Client: My target is a peptidase C51 domain-containing protein from Oceanicaulis, possibly just one domain of it.

Target sequence: MTGQELVRRASAHLGQAYQLGAAADLEDPDYAGPWDCADFVSWCVYQTHGLKLGLTVAGHPYSGAWIRWAEDPANAIDLEAAYDTPGAILVRRPHHYGSGHVAISDGQGGTVEARGQRYGVVRARGRGRVWDLAGLPVRAEPPAVLQGADSGRSFSRCAGLGEGYGRTVSPHPAQD

My starting design is a 64-residue minibinder: DYRDMSQGELKSIARFLLKQGFMSNSDVQLERSPAAPEDDDGDDEVMTDETQRKLFATLDKLAQ

A model of the two together, with the target as the first chain:
Amino acid sequence: MTGQELVRRASAHLGQAYQLGAAADLEDPDYAGPWDCADFVSWCVYQTHGLKLGLTVAGHPYSGAWIRWAEDPANAIDLEAAYDTPGAILVRRPHHYGSGHVAISDGQGGTVEARGQRYGVVRARGRGRVWDLAGLPVRAEPPAVLQGADSGRSFSRCAGLGEGYGRTVSPHPAQD
Amino acid sequence: DYRDMSQGELKSIARFLLKQGFMSNSDVQLERSPAAPEDDDGDDEVMTDETQRKLFATLDKLAQ
């Protein structure tokens, strides 16, 4: 499953309703709103990648949990890279004018997101808005890895920091 | 003290309380922010004064 597939799945929900603090059912593949920002991203990520991300300990999608996820160097990517990476996750901390927020990068400088009550699920700008952090739930891991050859090899890109994502994917584009 | 927090921080707390069941959707009304930034920071909706009062009442109860 690719980040492009995440964007396609998210785009199928354009126009659906927003509700602050909504209670999306991650396990329901037919769920169709209402959404808040974190419900939408967590539901799409689970349905596409099979990963339960951006959840509180009680299991609720929440922008604060997405923010903490993106603060983990293992998950983080550069914001400029995120705008150009379909399926990257953009997060914003609460500010004095706005609550915490999370959106899916479309890889073309835009987003698909549950934006607000006036908007619902929409495409919007990504680049040019205020975001604090970004992360990537699934690395662009090529299936071109030689069968059995590189599992555990020194050729793996062990980062000194942020082992999950930070295994040097950003500074060493995956050539294998 | 939460009464000194920004509108955005308070809105995020309200979202958390809704998720946890300490507030209900009927307690929450949003309106377009008259002070929303021109640059489109992505959030031009604020809680009404009545919603904020309910939020504070909920937080006061939880602090007991």

How does it sit?

Consultant: The binder's first helix lies along target loops carrying L20, Y62 and H95. An acidic binder stretch, D40 to E45, reaches target R92 and R115 to Y119. All structures here, and all verdicts on whether binding goes up, down or nowhere, are computed rather than measured.

Client: Binder D43 forms a salt bridge with target R92, touches G98 and hydrogen-bonds to S99. What does D43L do?

Consultant: It brings a large predicted loss. Leucine settles against target H95 and Y97 instead. It has no charge or hydrogen-bonding group on its side chain, which probably makes it a poor partner for R92 and S99.

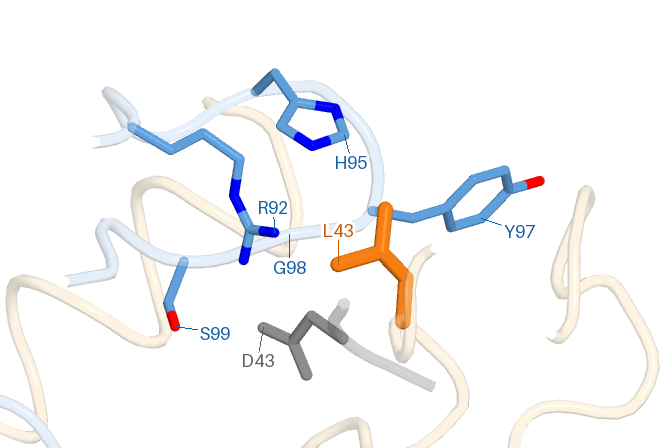
D43L near target R92, H95, Y97 and S99, with the old side chain gray, the new one orange and target residues blue. Each close-up shows one of several predicted models, with close polar atoms joined by dashes; the discussion ignores those that don't recur across predictions.

Client: What about D43N with E9K, Q20W and R32Y? Binder E9 touches target P94, Q20 grazes T56, A58 and H60, and R32 lies against the like-charged R118.

Consultant: Predicted affinity falls sharply. N43 hydrogen-bonds to target R92 and H95, without the salt bridge or the bonds to S99. K9 only brushes H95, W20 meets A58 and H60, and Y32 stays against R118. Losing the charge at 43 may matter, but four mutations share the blame.

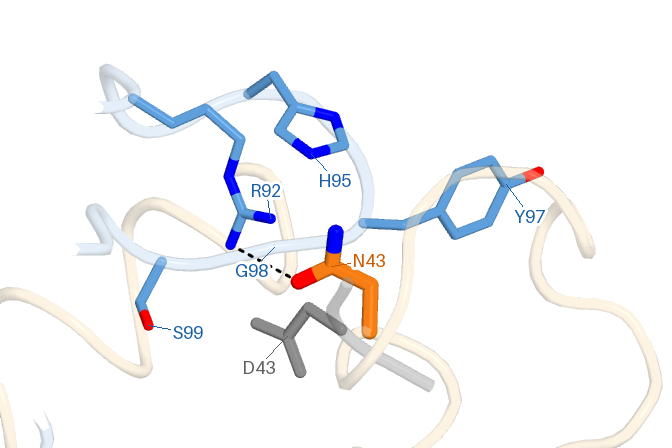
D43N beside target R92, H95, G98 and S99.

Client: Binder N25 rests against target Q19 and hydrogen-bonds to it. How does N25Q fare?

Consultant: That is a predicted gain, and it becomes the current lead. Glutamine keeps the Q19 contacts and adds a hydrogen bond to the target's L20 backbone, plausibly because its extra methylene extends the amide's reach.

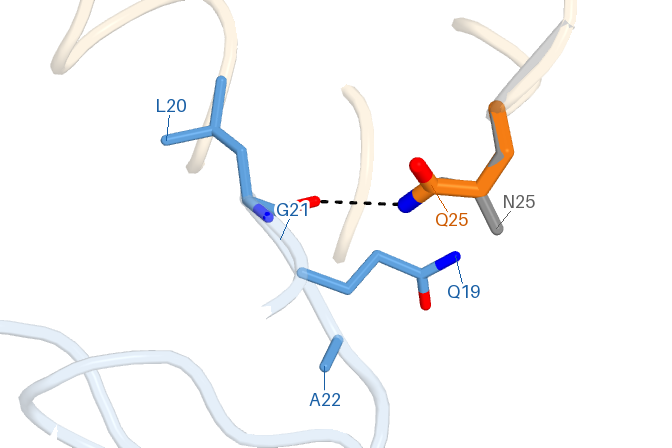
N25Q near target Q19, L20 and G21, with the old binder laid onto the new pose.

Client: On that lead, what about S6N, S12L, D39E and E45S? Binder S6 bonds to the backbone of target H95, and S12 sits among Y62, P94 and G100. Binder D39 bonds through its backbone to target R125, and E45 to the backbones of Q117 and R118.

Consultant: This variant is expected to be a much weaker binder. N6 merely touches target H96, L12 keeps only a contact with Y62, and E39 and S45 find no steady partner. The vanished hydrogen bonds are a likely cause, though I cannot single one out.

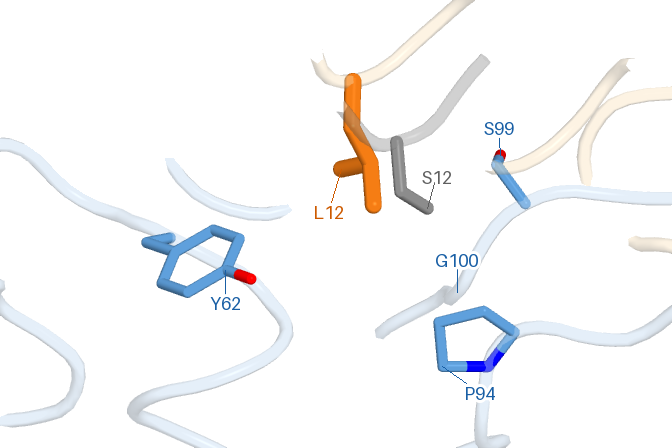
S12L among target Y62, P94, S99 and G100.

Client: And Q25P with L30F? Binder Q25 bonds to target Q19 and L20, while L30 lies against L20 and Q117.

Consultant: The pair is predicted to be very harmful. The pose shifts, and P25 still touches target Q19 but has no amide side chain to bond with. F30 keeps leucine's partners. Either the missing bonds or the bulkier ring could be responsible.

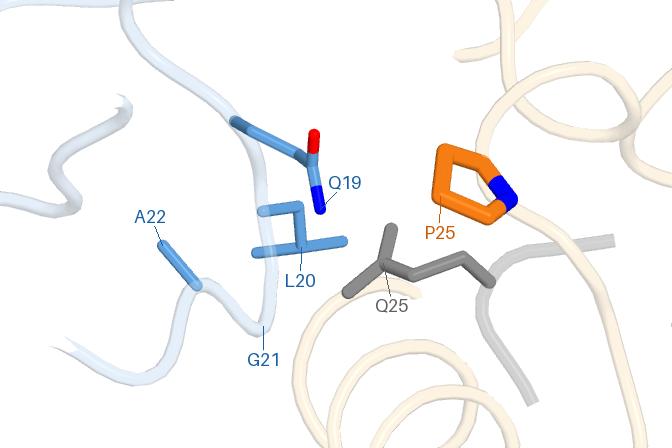
Q25P beside target Q19, L20 and G21.

Client: Binder Q7 skims target H96, and L18 rests on L20 and G21. What happens with Q7Y and L18R?

Consultant: Predicted affinity drops steeply. Y7 only skims target H96 and Y97, while R18 keeps G21 but leaves L20. A charged side chain may suit that nonpolar patch poorly, although neither mutation is seen alone.

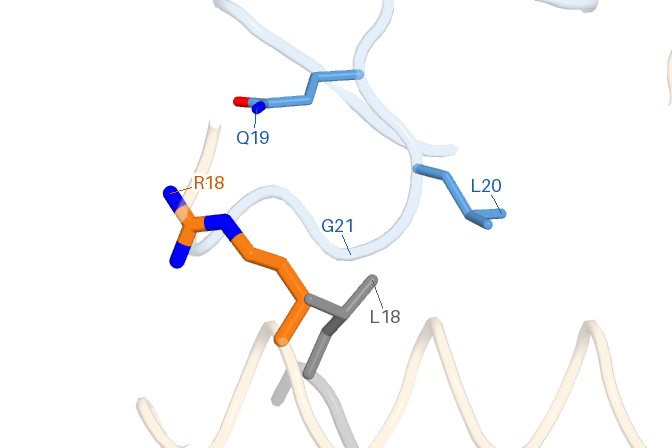
L18R next to target Q19, L20 and G21.

Client: Binder R15 hydrogen-bonds to target Y18, S63, S99 and G100, and lies against L20 and Y62. What does R15L do?

Consultant: It is predicted to be harmless, with no clear gain, so the current lead stays. Leucine gives up those hydrogen bonds but still touches target L20 and Y62. That suggests the packing matters more than arginine's charged tip, though new bonds elsewhere may compensate.

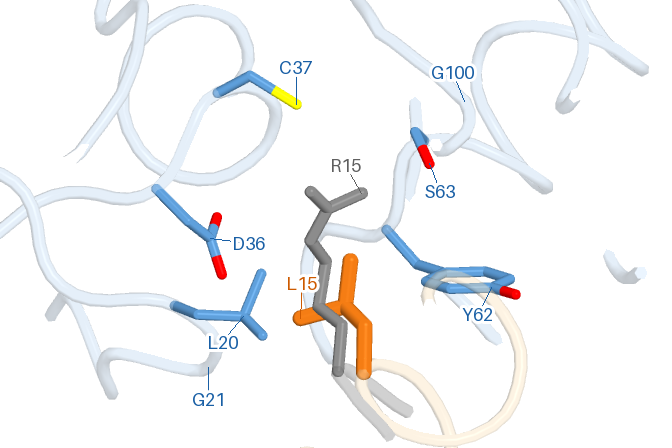
R15L among target L20, Y62, S63 and G100.

Client: How about E45M? Binder E45 runs along target G116 to R118, bonding to the backbone there.

Consultant: That gives a predicted loss. The pose shifts and methionine ends up against target L20. Its side chain cannot replace a carboxylate's hydrogen bonds, which probably releases it from the loop.

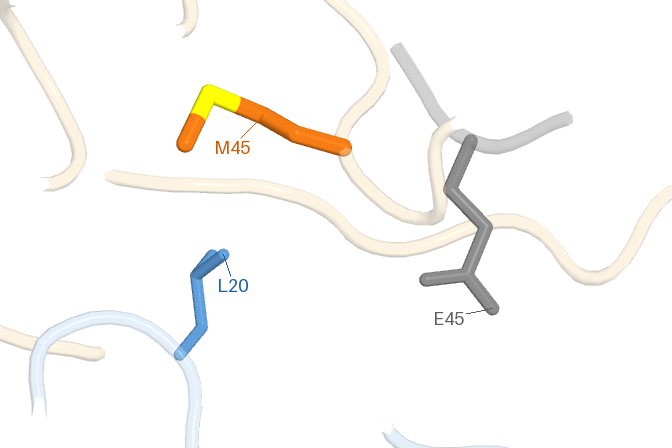
E45M and target L20, with the old binder laid onto the new pose.

Client: Binder K11 lies against target L20 and S99. What comes of K11R?

Consultant: Expect a far weaker binder. Arginine touches the same two residues, and contacts elsewhere are both gained and lost, so the contacts do not explain the result.

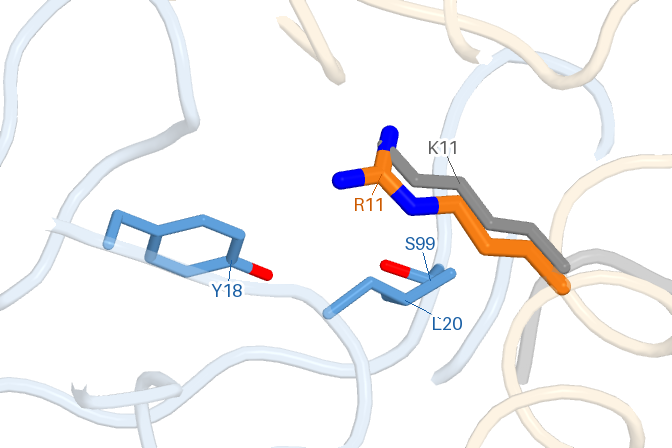
K11R beside target Y18, L20 and S99.

Client: Binder F16 leans on target Y62. And F16N?

Consultant: Predicted affinity falls. Asparagine leaves target Y62 and only grazes T56, while binder S12 and R15 also lose contacts with Y62. The large ring probably helps seat the helix against that tyrosine.

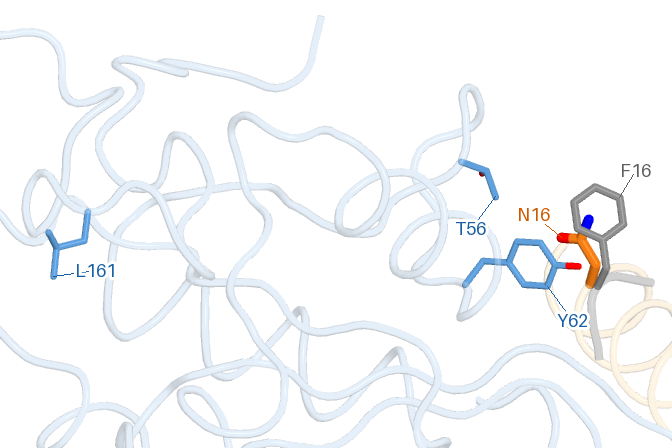
F16N near target T56, Y62 and L161.

Client: What if K11Y and E45Y come together? Binder K11 touches target L20 and S99, and E45 bonds to the Q117 and R118 backbone.

Consultant: The result is a large predicted loss. Y11 keeps lysine's partners, and Y45 touches target Q117 and R118 without the hydrogen bonds. Binder D44 also loses its bond to target Y119. Filling the space seems insufficient, but the two effects cannot be separated.

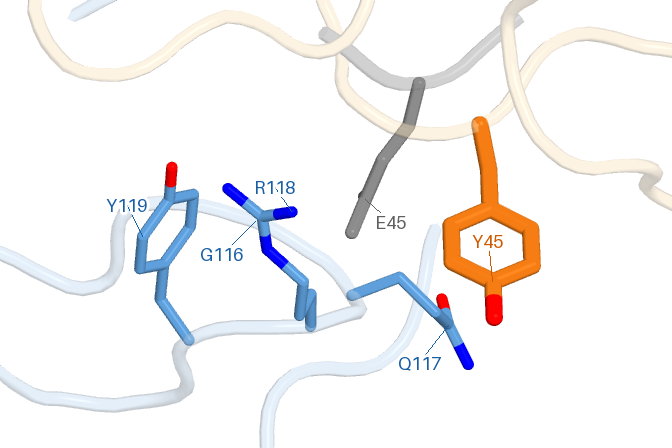
E45Y along target G116, Q117, R118 and Y119.

Client: Binder K19 forms salt bridges with target D36 and D39, bonds to the A22 and P61 backbones, and touches G21 and H60. What about K19S?

Consultant: It is predicted to be severely harmful. Serine makes no steady contact with the target. It is presumably too short to reach the acidic pair, and it has no positive charge to offer them.

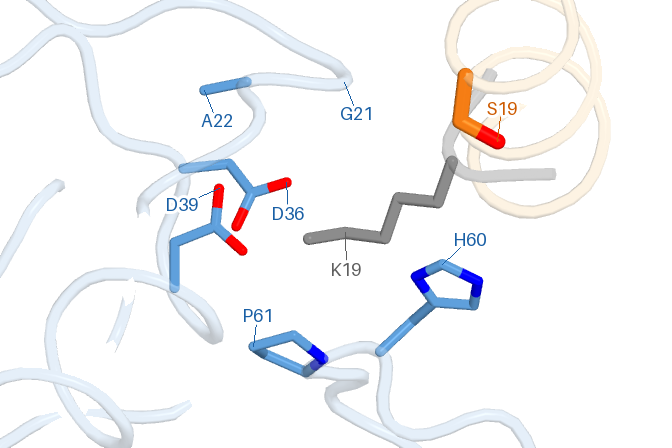
K19S among target A22, D36, D39, H60 and P61.

Client: How do Y2F, S12A, L30R and D40S fare together? Binder Y2 has no steady partner, S12 sits among target Y62, P94 and G100, L30 touches L20 and Q117, and D40 brushes R115, R125 and R129.

Consultant: Predicted affinity falls a long way, and the pose is too uncertain to read contacts from. Removing the hydroxyl at 12 or putting a charge at 30 could hurt, but those are only chemical guesses.

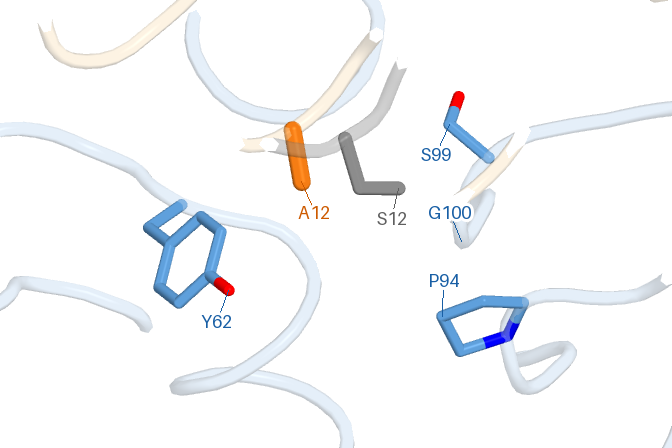
S12A with target Y62, P94, S99 and G100.

Client: And Q7P with S33N? Binder Q7 skims target H96, and S33 has no steady partner.

Consultant: Together they are predicted to be helpful, and both join the current lead. P7 now rests against target H96, N33 brushes Y97, and binder D43 regains its salt bridge with target R92. Proline often suits the start of a helix, but the credit cannot be divided.

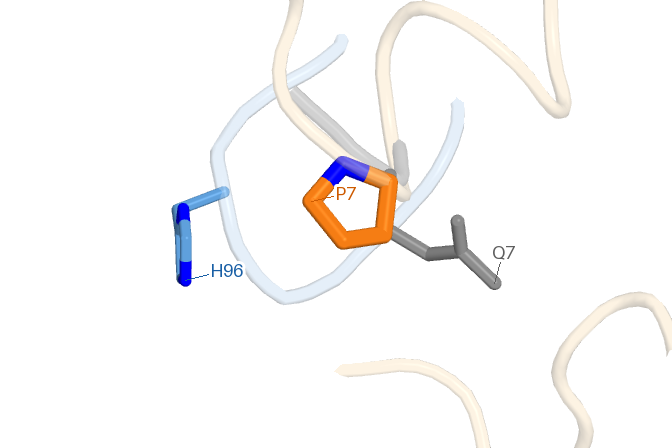
Q7P beside target H96.

Client: In this lead, binder E45 still bonds to the backbone of target Q117 and R118. What does E45S do alone?

Consultant: It produces a large predicted loss. Serine has no steady target contact, and binder D43 loses its salt bridge with target R92. With the methionine result, this suggests the position needs both reach and a hydrogen-bond acceptor.

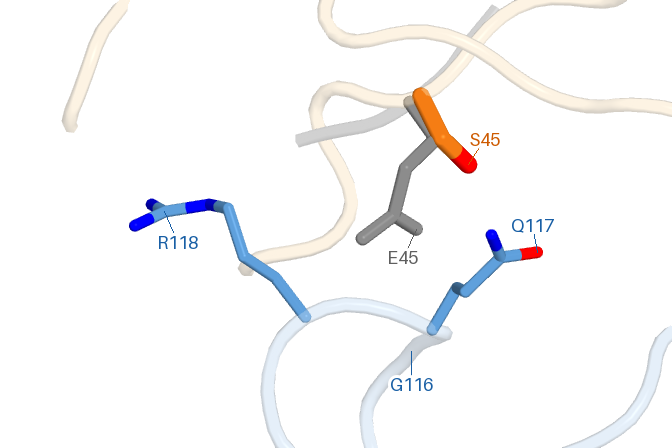
E45S near target G116, Q117 and R118.

Client: Binder F16 now touches target T56, Y62, P173 and D176. How about F16Y?

Consultant: Predicted affinity is essentially unchanged, and the lead keeps phenylalanine. Tyrosine holds target T56 and Y62 while letting go of P173 and D176. The ring against Y62 therefore seems to be the useful part.

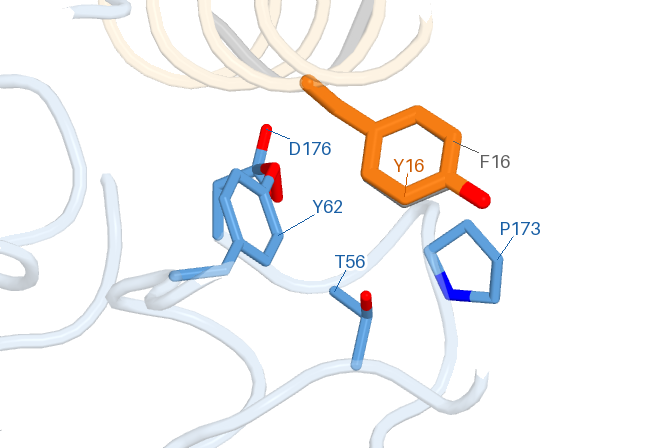
F16Y among target T56, Y62, P173 and D176.

Client: What about M5R, R15Q, E31V and D41G? Binder M5 and E31 have no steady partners. R15 touches target L20 and Y62 and bonds to S63, S99 and G100, while D41 bonds to R92, H95 and V130.

Consultant: This variant is expected to be a stronger binder and becomes the current lead. Q15 keeps the packing against target L20 and Y62 and hydrogen-bonds to D36 and S63. R5 and V31 still lack steady partners, and G41 only grazes R129 and V130. Glutamine's fit may contribute, but no variant isolates it.

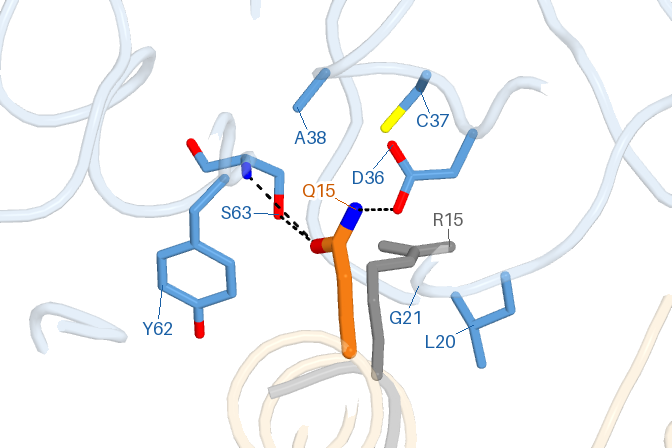
R15Q among target L20, D36, Y62 and S63.

Client: Which design is best overall?

Consultant: That one, carrying M5R, Q7P, R15Q, N25Q, E31V, S33N and D41G. It is predicted to bind far better than the start, and its modelled interface is confident.

Final sequence: DYRDRSPGELKSIAQFLLKQGFMSQSDVQLVRNPAAPEDDGGDDEVMTDETQRKLFATLDKLAQ

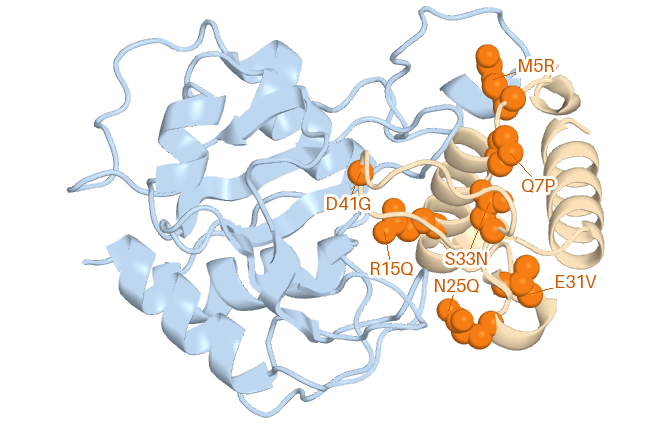
The whole final complex, with the target pale blue, the binder pale orange and side chains that differ from the start as orange spheres.

Client: So what does this target want from a binder?

Consultant: The predictions favor three charged anchors. Binder K19 reaches target D36 and D39, binder D43 pairs with target R92 and S99, and binder E45 bonds to the target's Q117 and R118 backbone. Every uncharged replacement tried at these positions comes with a predicted loss.

Along the helix, they favor an aromatic ring at 16 against target Y62, and lysine over arginine at 11. Position 15 is more tolerant: arginine, leucine and glutamine all keep the packing against target L20 and Y62. In the following loop, glutamine at 25 is preferred to asparagine, apparently for reaching the target backbone.

More tentatively, since the evidence comes from combined mutations, they favor keeping serine at 12 and leucines at 18 and 30, with proline at 7. Avoid shortening or neutralizing the anchors, swapping the ring at 16 for a small polar group, or putting charges where the two leucines cover target L20.